The target is a bacterial Nif11 domain-containing protein.

Its sequence: MEREAFERFRQRVLEDTALQKALRDTPDTATFLARAVALGAAQGCHFTAEDVQEALREARRAWRERWI

Our starting nanobody, numbered sequentially along the chain: EVQLLESGGGLVQPGGSLRLSCAASGFISGLAAMSWVRQAPGKGPEWVSGIDGFIGFTYYADSVQGRFTISRDNSKNTLYLQMNSLRAEDTAVYYCARGPSLFFIPPGRRPEVDSRGQGTLVTVSS

In silico complex, binder last:
């Protein structure tokens, strides 16, 4: 459930340059995660910072394995 | 069409340093991640390091953690890999590659590499 909410938010960010600008150029990981959670809630997409971190870990693994 | 050109390779002694550059022509997207990948003679490609232009994170393979530093100069559209404490096993052709930010890779999907260069050879030998 929380994972599906994050996936909906990801798609909205891909399609919305204002959301992209709001998340881009954050000074550190904690700020990025907090902004993502807050912006997600404003979009009706409720997920946790841990949900975001897990998704990013999976994406990093996928990047590394792309080459194998 | 985006083209990537690696440079800065050469012959260096163990313990030495090199800085690789990757110049991008036509590189536009703030939604992209950039990576260094290397291929040693007779071996398959190995991902080395990545820098994500959207979320601002840098990543390293365990084999290079603490020795290599990835960086980017947005004003010059150029990616760098600073390689210190080089070892014989670092000998490889080094490529830069572009693809989507980690934020935009859906679960279970293999990321699509948009472009990569022709490579620059690094030889670490006495």
């Amino acid at each position: 459930m929380e994972r599906e909410a994050f996936e909906r938010f990801r798609q909205r960010v891909l399609e919305d340059t204002a959301l992209q600008k709001a998340l881009r150029d954050t000074p550190d990981t904690a700020t990025f995660l907090a902004r993502a959670v807050a912006l997600g809630a404003a979009q009706g997409c409720h997920f946790t910072a841990e949900d975001v971190q897990e998704a990013l870990r999976e994406a990093r693994r996928a990047w590394r394995e792309r080459w194998i | 069409e985006v083209q990537l050109l690696e440079s800065g390779g050469g012959l260096v002694q163990p313990g030495g340093s090199l800085r690789l550059s990757c110049a991008a022509s036509g590189f536009i997207s703030g939604l992209a991640a950039m990576s260094w990948v290397r291929q040693a003679p007779g071996k398959g490609p190995e991902w080395v390091s990545g820098i994500d232009g959207f979320i601002g994170f840098t990543y390293y393979a365990d084999s290079v953690q603490g020795r290599f530093t990835i960086s980017r100069d947005n004003s010059k559209n150029t990616l760098y890999l600073q390689m210190n404490s080089l070892r014989a096993e670092d000998t490889a052709v080094y490529y830069c590659a572009r693809g989507p930010s980690l934020f935009f890779i859906p679960p279970g999907r293999r990321p699509e590499v948009d472009s990569r260069g022709q490579g620059t050879l690094v030889t670490v030998s006495s």

All structures, and all verdicts on whether a change helps, hurts or maintains binding, are computed rather than measured.

We begin in the binder's CDR3, with isoleucine in place of Phe103, lysine in place of Phe104 and tryptophan in place of Arg110. This design comes out far behind its parent, the starting nanobody, and has no reliable pose. In the parent, Phe103 nestles among the target's Phe6, Phe9, Arg10, Val13 and Phe32, Phe104 covers target Val13 and Leu14, and Arg110 meets target Arg66. Removing both rings from a largely greasy patch is a plausible cause.

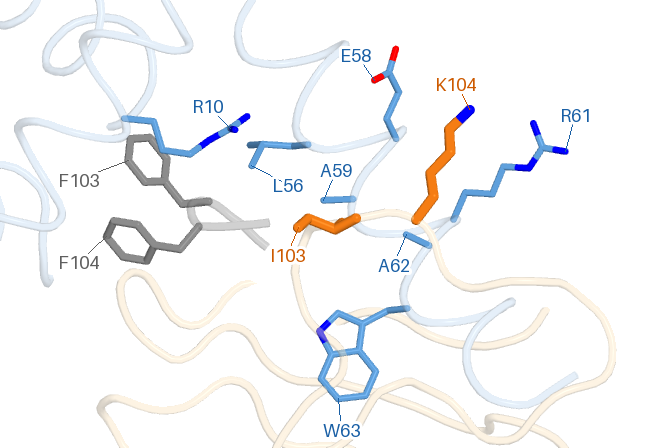
Ile103 and Lys104 on the parent's pose near target Arg10, Leu56 and Trp63, with old side chains gray, new ones orange and target residues blue. Only one of the repeated predictions is pictured each time, with dashes for its possible hydrogen bonds; some don't hold up in repeat predictions, and the text doesn't count them.

Now take tyrosine in place of Ala33, in CDR1. The design ranks higher and becomes the parent. Alanine has no lasting contact, whereas tyrosine reaches target Trp63. The binder's Pro100 also settles against that tryptophan, while its Pro111 loses packing with target Arg66. The larger ring probably fills space that a methyl group leaves empty.

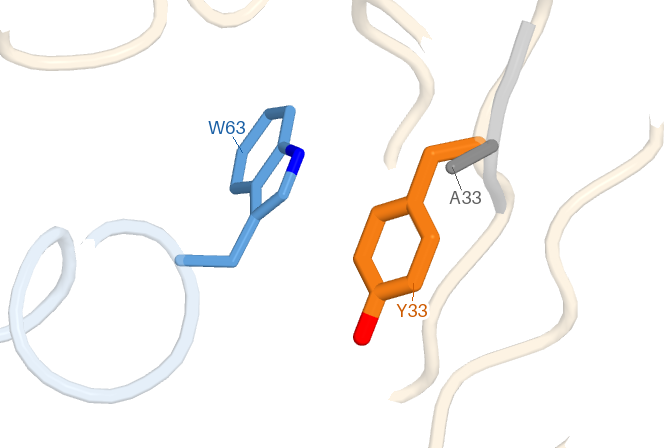
Tyrosine in place of Ala33, beside target Trp63.

In CDR2, alanine in place of Gly53 and lysine in place of Tyr59 put the design far behind in the prediction. Gly53 only grazes target Asp25, and alanine finds no steady partner. Tyr59 lies against target Arg60, but lysine meets target Trp67 in a different pose. A positive charge may be unwelcome beside that arginine.

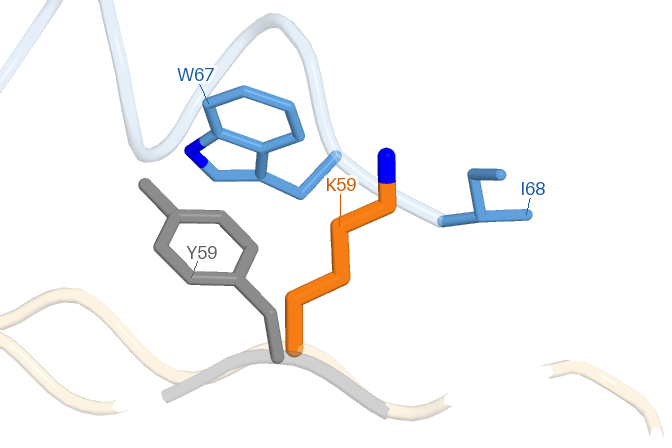
Lys59 near target Trp67 and Ile68, with the parent laid onto the new pose.

With glutamine in place of Ile55 in CDR2 and isoleucine in place of Gly99 in CDR3, the design ranks much lower. It cannot be placed confidently, so we reason from the parent. Polar glutamine may suit target Phe32 and Leu56 less well than Ile55 does, and a branched side chain may crowd target Trp63, which Gly99 just brushes.

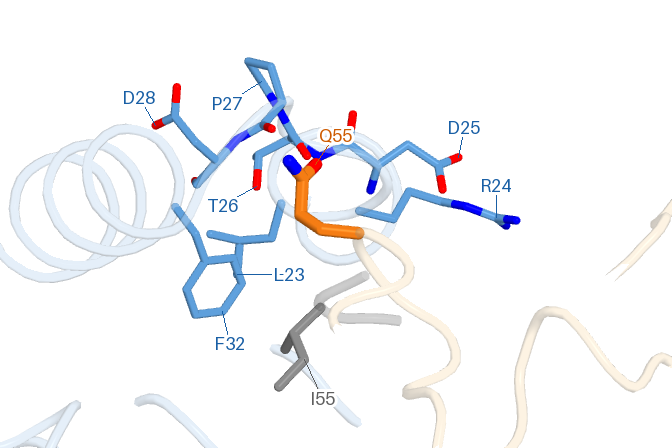
Gln55 on the parent's pose, near target Leu23 and Phe32.

Next come phenylalanine in place of Tyr33 and isoleucine in place of Phe104. The result falls far behind, with an uncertain pose. One change removes a hydroxyl from the ring against target Trp63; the other removes the ring over target Val13 and Leu14. Staying hydrophobic is apparently not enough, though either change could be responsible.

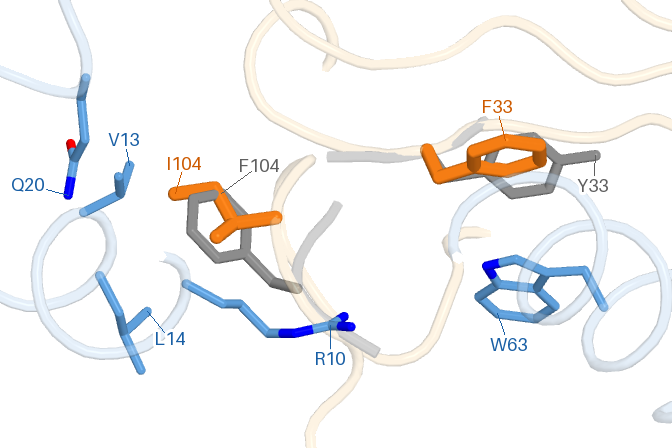
Phe33 and Ile104 on the parent's pose, with target Val13, Leu14 and Trp63.

Asparagine in place of Phe103 and methionine in place of Pro111, both in CDR3, rank far lower. No dependable structure emerges. A small amide seems a poor filler for Phe103's aromatic pocket. Pro111 rests on target Ala62 and Trp63, and its rigidity may support its backbone hydrogen bond to target Arg66.

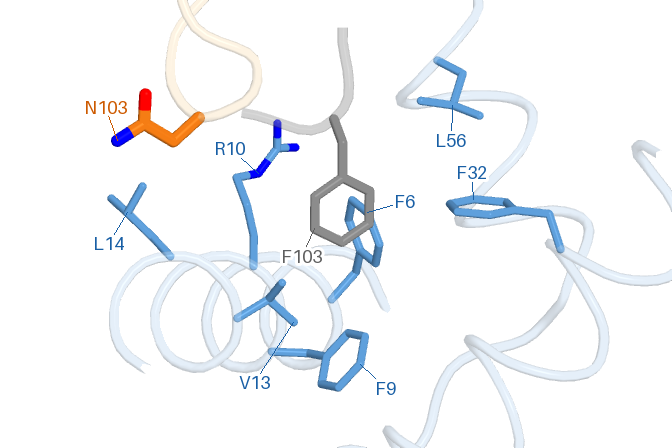
Asn103 on the parent's pose, among target Phe6, Phe9 and Phe32.

What about aspartate in place of Leu102, alone? This CDR3 change comes out far behind, leaving the pose unresolved. Leucine lies along target Ala59, Arg60 and Trp63. You might expect an acid to pair with the arginine, but this spot seems to need nonpolar surface, and burying a carboxylate is costly.

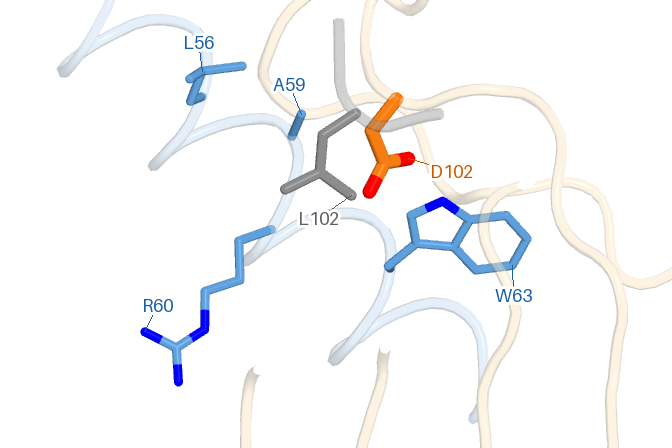
Asp102 on the parent's pose, near target Ala59, Arg60 and Trp63.

Staying in CDR3, we have glutamate in place of Pro100, glycine in place of Arg109 and lysine in place of Glu112. The design ranks lower. Pro100 both presses against target Trp63 and hydrogen-bonds to it through the backbone; glutamate merely skims it. The other positions remain peripheral, making the lost proline the likeliest explanation.

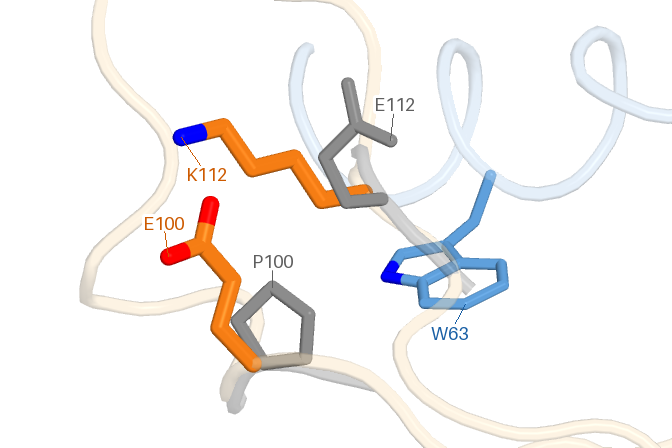
Glu100 and Lys112 beside target Trp63.

Tyrosine in place of Phe57 in CDR2, with valine in place of Ile105 and serine in place of Pro106 in CDR3, comes out far behind. Its placement is unreliable. In the parent, Phe57 meets target Thr29, while Ile105 contacts target Ala59 and Trp63 and hydrogen-bonds through its backbone to target Arg10. Valine may fall short, and serine may loosen the loop.

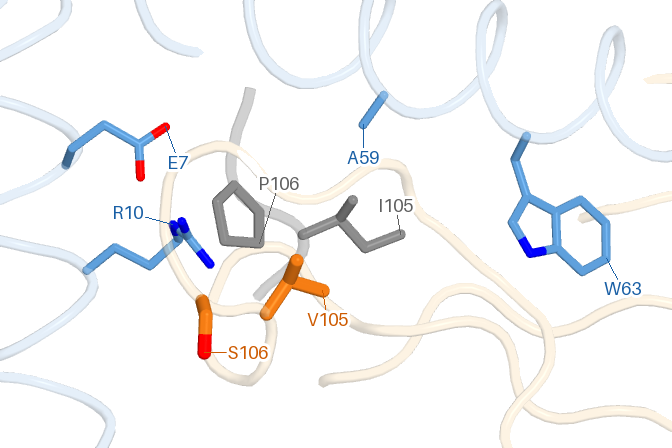
Val105 and Ser106 with target Glu7, Arg10, Ala59 and Trp63.

Consider histidine in place of Gly30, in CDR1, and asparagine in place of Arg110. This pair ranks much lower, without a trustworthy pose. Gly30 hardly reaches target Arg24. Arg110, despite the like charge, lies against target Arg66 and hydrogen-bonds to its backbone, which may be beyond asparagine's reach.

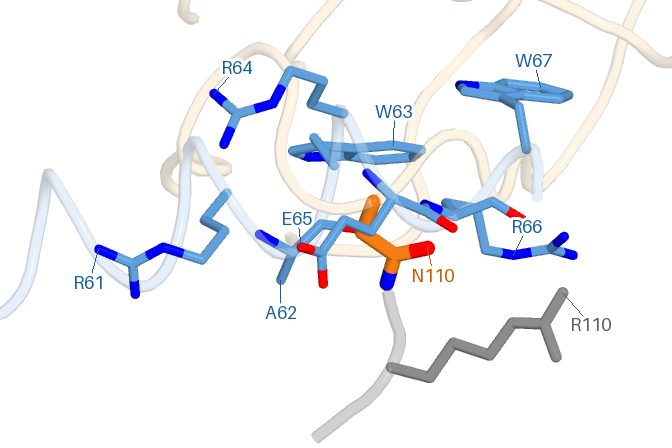
Asn110 on the parent's pose, near target Arg66.

Back in CDR2, leucine in place of Ile55 and leucine in place of Phe57 leave the design far behind. The parent's residues touch target Phe32 and Leu56, and target Thr29, respectively. Side-chain shape may matter here, but with no credible new pose, the contacts do not explain so large a drop.

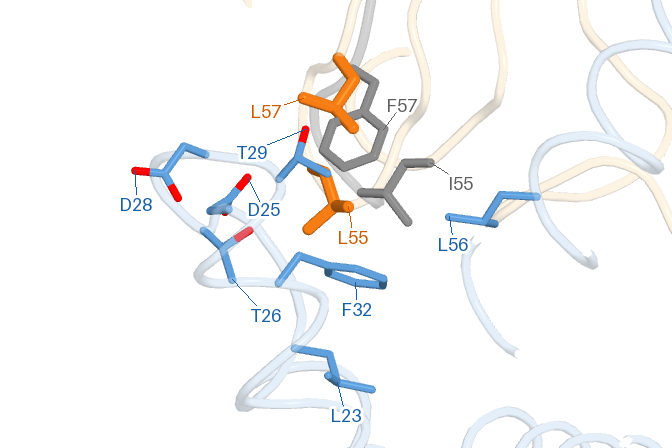
Leu55 and Leu57 on the parent's pose, near target Thr29, Phe32 and Leu56.

Now we combine isoleucine in place of Gly30, serine in place of Arg110 and alanine in place of Pro111. The design ranks far lower, and its docking is uncertain. The smaller CDR3 residues may give up the hold on target Ala62, Trp63 and Arg66, while replacing glycine could strain CDR1.

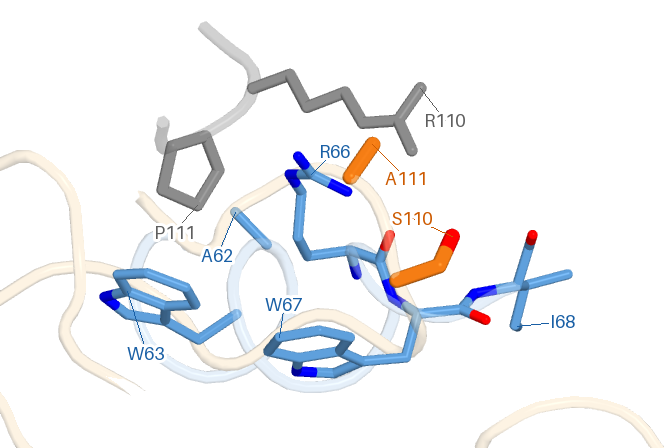
Ser110 and Ala111 on the parent's pose, with target Ala62, Trp63 and Arg66.

Glycine in place of Ile105 and histidine in place of Pro111 come out far behind in the prediction. Both original residues lean on the target helix carrying Trp63. There is no firm pose to inspect, but glycine removes a hydrophobic side chain and histidine adds polar bulk, so either could spoil the fit.

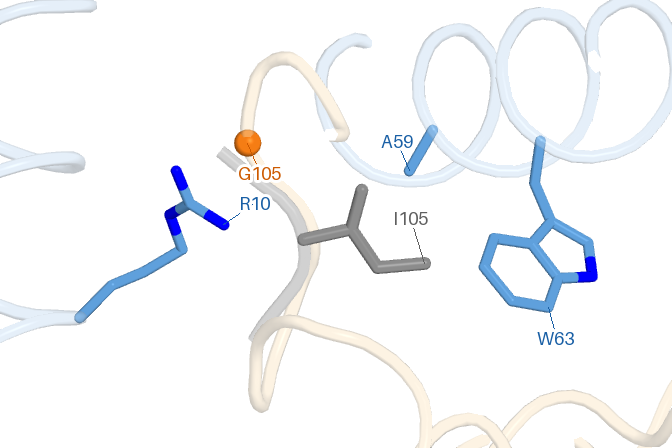
Gly105 with target Arg10, Ala59 and Trp63.

The next design carries asparagine in place of Leu31, leucine in place of Gly53 and alanine in place of Pro107, one in each CDR. It comes out ahead and becomes the parent. Leu31 simply rests against target Gln20, whereas asparagine hydrogen-bonds to both Gln20 and Arg24, plausibly a better match for this polar spot. Leu53 only brushes target Arg24, Ala107 sits more lightly on target Glu7 than proline does, and binder Phe54 gains contact with target Phe32. No single change can take the credit.

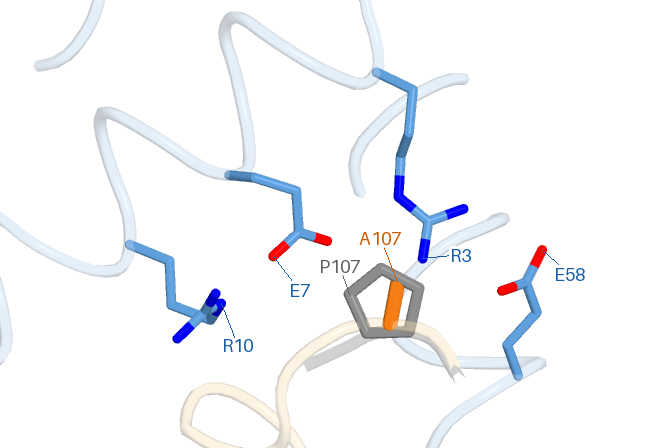
Alanine in place of Pro107, near target Arg3 and Glu7.

From there, glutamate in place of Arg110 and valine in place of Pro111 rank lower. An acid facing target Arg66 sounds attractive, yet glutamate makes no stable contact, and arginine's hydrogen bond disappears. Valine keeps proline's contacts and adds packing with Arg66, but the binder's Pro100 and Ile105 lose their hold on target Trp63, suggesting that the loop shifts.

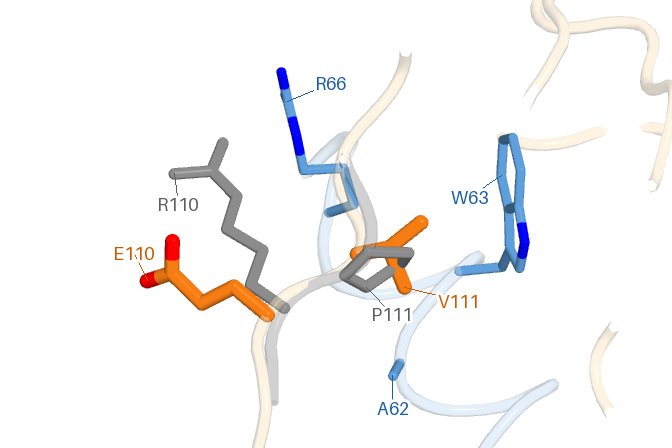
Glu110 and Val111 with target Ala62, Trp63 and Arg66.

Take tryptophan in place of Pro106, methionine in place of Ala107 and leucine in place of Pro111. The design comes out behind. Tryptophan gains packing against target Glu7 and Arg10, and binder Leu102 gains a backbone hydrogen bond to Arg10, while methionine finds no steady partner. However, binder positions 110 and 111 lose their hydrogen bonds to target Arg66, and Pro100 and Ile105 lose packing with target Trp63. Those losses seem to outweigh the gains.

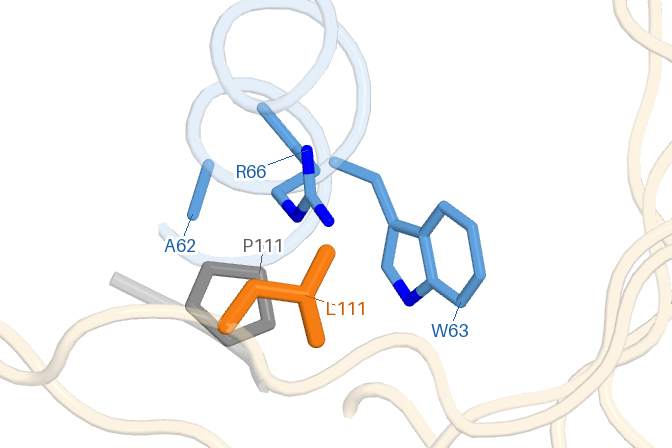
Leu111 beside target Ala62, Trp63 and Arg66.

With leucine in place of Tyr33, proline in place of Leu102 and tyrosine in place of Glu112, the design ranks lower. Leu33 still meets target Trp63, Pro102 keeps target Ala59 and Arg60 and adds Trp63, and Tyr112 stays marginal. Binder Phe103 picks up target Leu56, while binder Phe54 loses target Phe32. These mixed contacts offer no clear explanation.

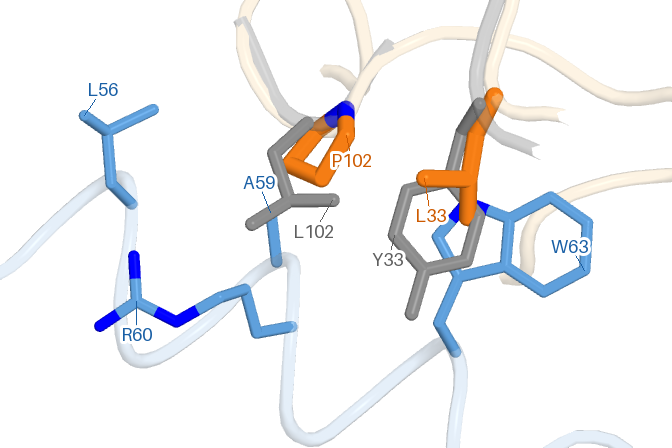
Leu33 and Pro102 with target Ala59, Arg60 and Trp63.

Serine in place of Ala32 in CDR1 and threonine in place of Phe57 in CDR2 come out ahead, and both carry forward. Binder position 32 has no persistent contact either way, and threonine only grazes target Thr29, where phenylalanine sat snugly. The ring appears dispensable, but the contacts do not account for the gain.

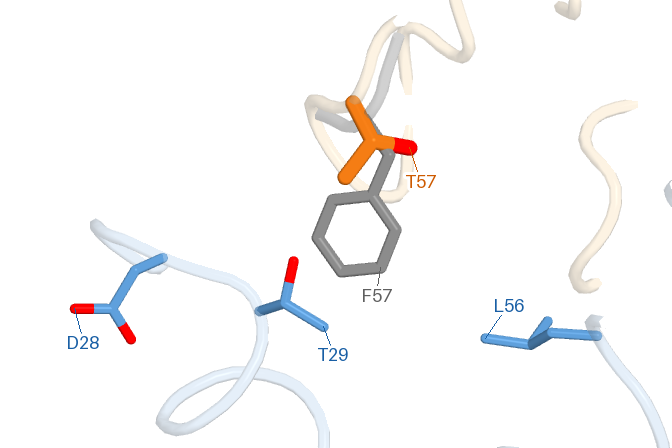
Thr57 near target Asp28, Thr29 and Leu56.

Then comes leucine in place of Phe54, in CDR2. It ranks far lower. Phenylalanine spans target Gln20, Leu23, Arg24 and Phe32; leucine retains only Arg24 and Phe32. Binder Phe103 now reaches Leu23, but binder Ala107 loses the backbone hydrogen bond it makes to target Glu7 in this parent. The broad ring probably bridges a surface that leucine cannot cover.

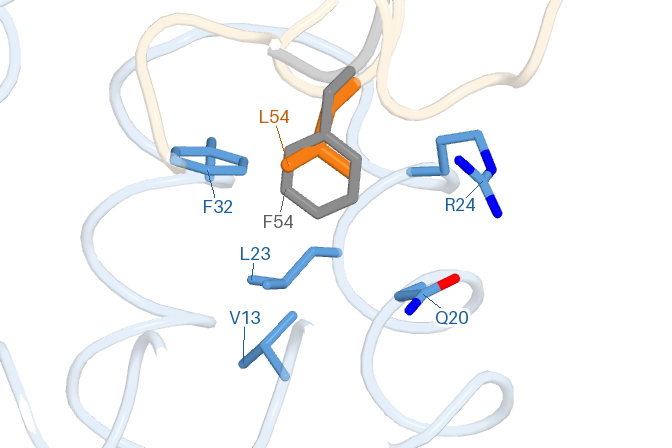
Leu54 among target Gln20, Leu23, Arg24 and Phe32.

The best design therefore keeps Phe54 and carries Asn31, Ser32, Tyr33, Leu53, Thr57 and Ala107. It ranks far higher than the start, with a confidently predicted interface.

Its sequence: EVQLLESGGGLVQPGGSLRLSCAASGFISGNSYMSWVRQAPGKGPEWVSGIDLFIGTTYYADSVQGRFTISRDNSKNTLYLQMNSLRAEDTAVYYCARGPSLFFIPAGRRPEVDSRGQGTLVTVSS

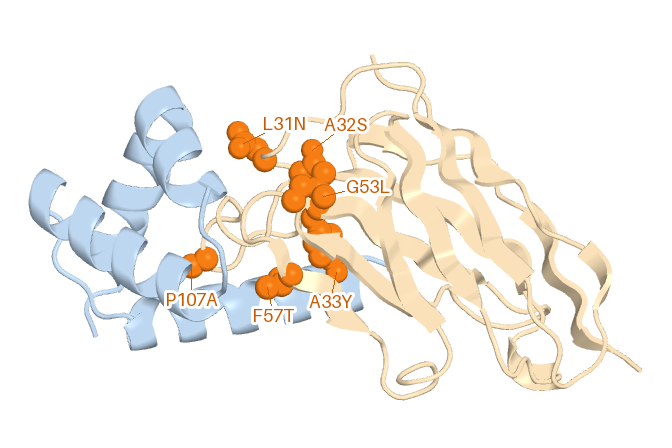
The final complex, target pale blue and binder pale orange, with changed side chains as orange spheres.

So what does this target want? The predictions favor aromatic rings at binder positions 54, 103 and 104, over the hydrophobic surface around target Val13, Leu23 and Phe32, with Ile55 alongside. They favor surrounding target Trp63 and its helix with Tyr33 and the nonpolar Pro100, Leu102, Ile105 and Pro111, while framework Val37 and Trp47 cover target Trp67. At the polar edges, they favor Asn31 bonding to target Gln20 and Arg24, Tyr59 against target Arg60, and Arg110 reaching the backbone of target Arg66.

The evidence is cleanest for Tyr33, Phe54 and Leu102, whose positions were each changed alone. For better predicted binding, avoid shrinking the central rings, putting charge into nonpolar contacts, or trading Pro100, Arg110 and Pro111 for a hoped-for salt bridge or extra bulk.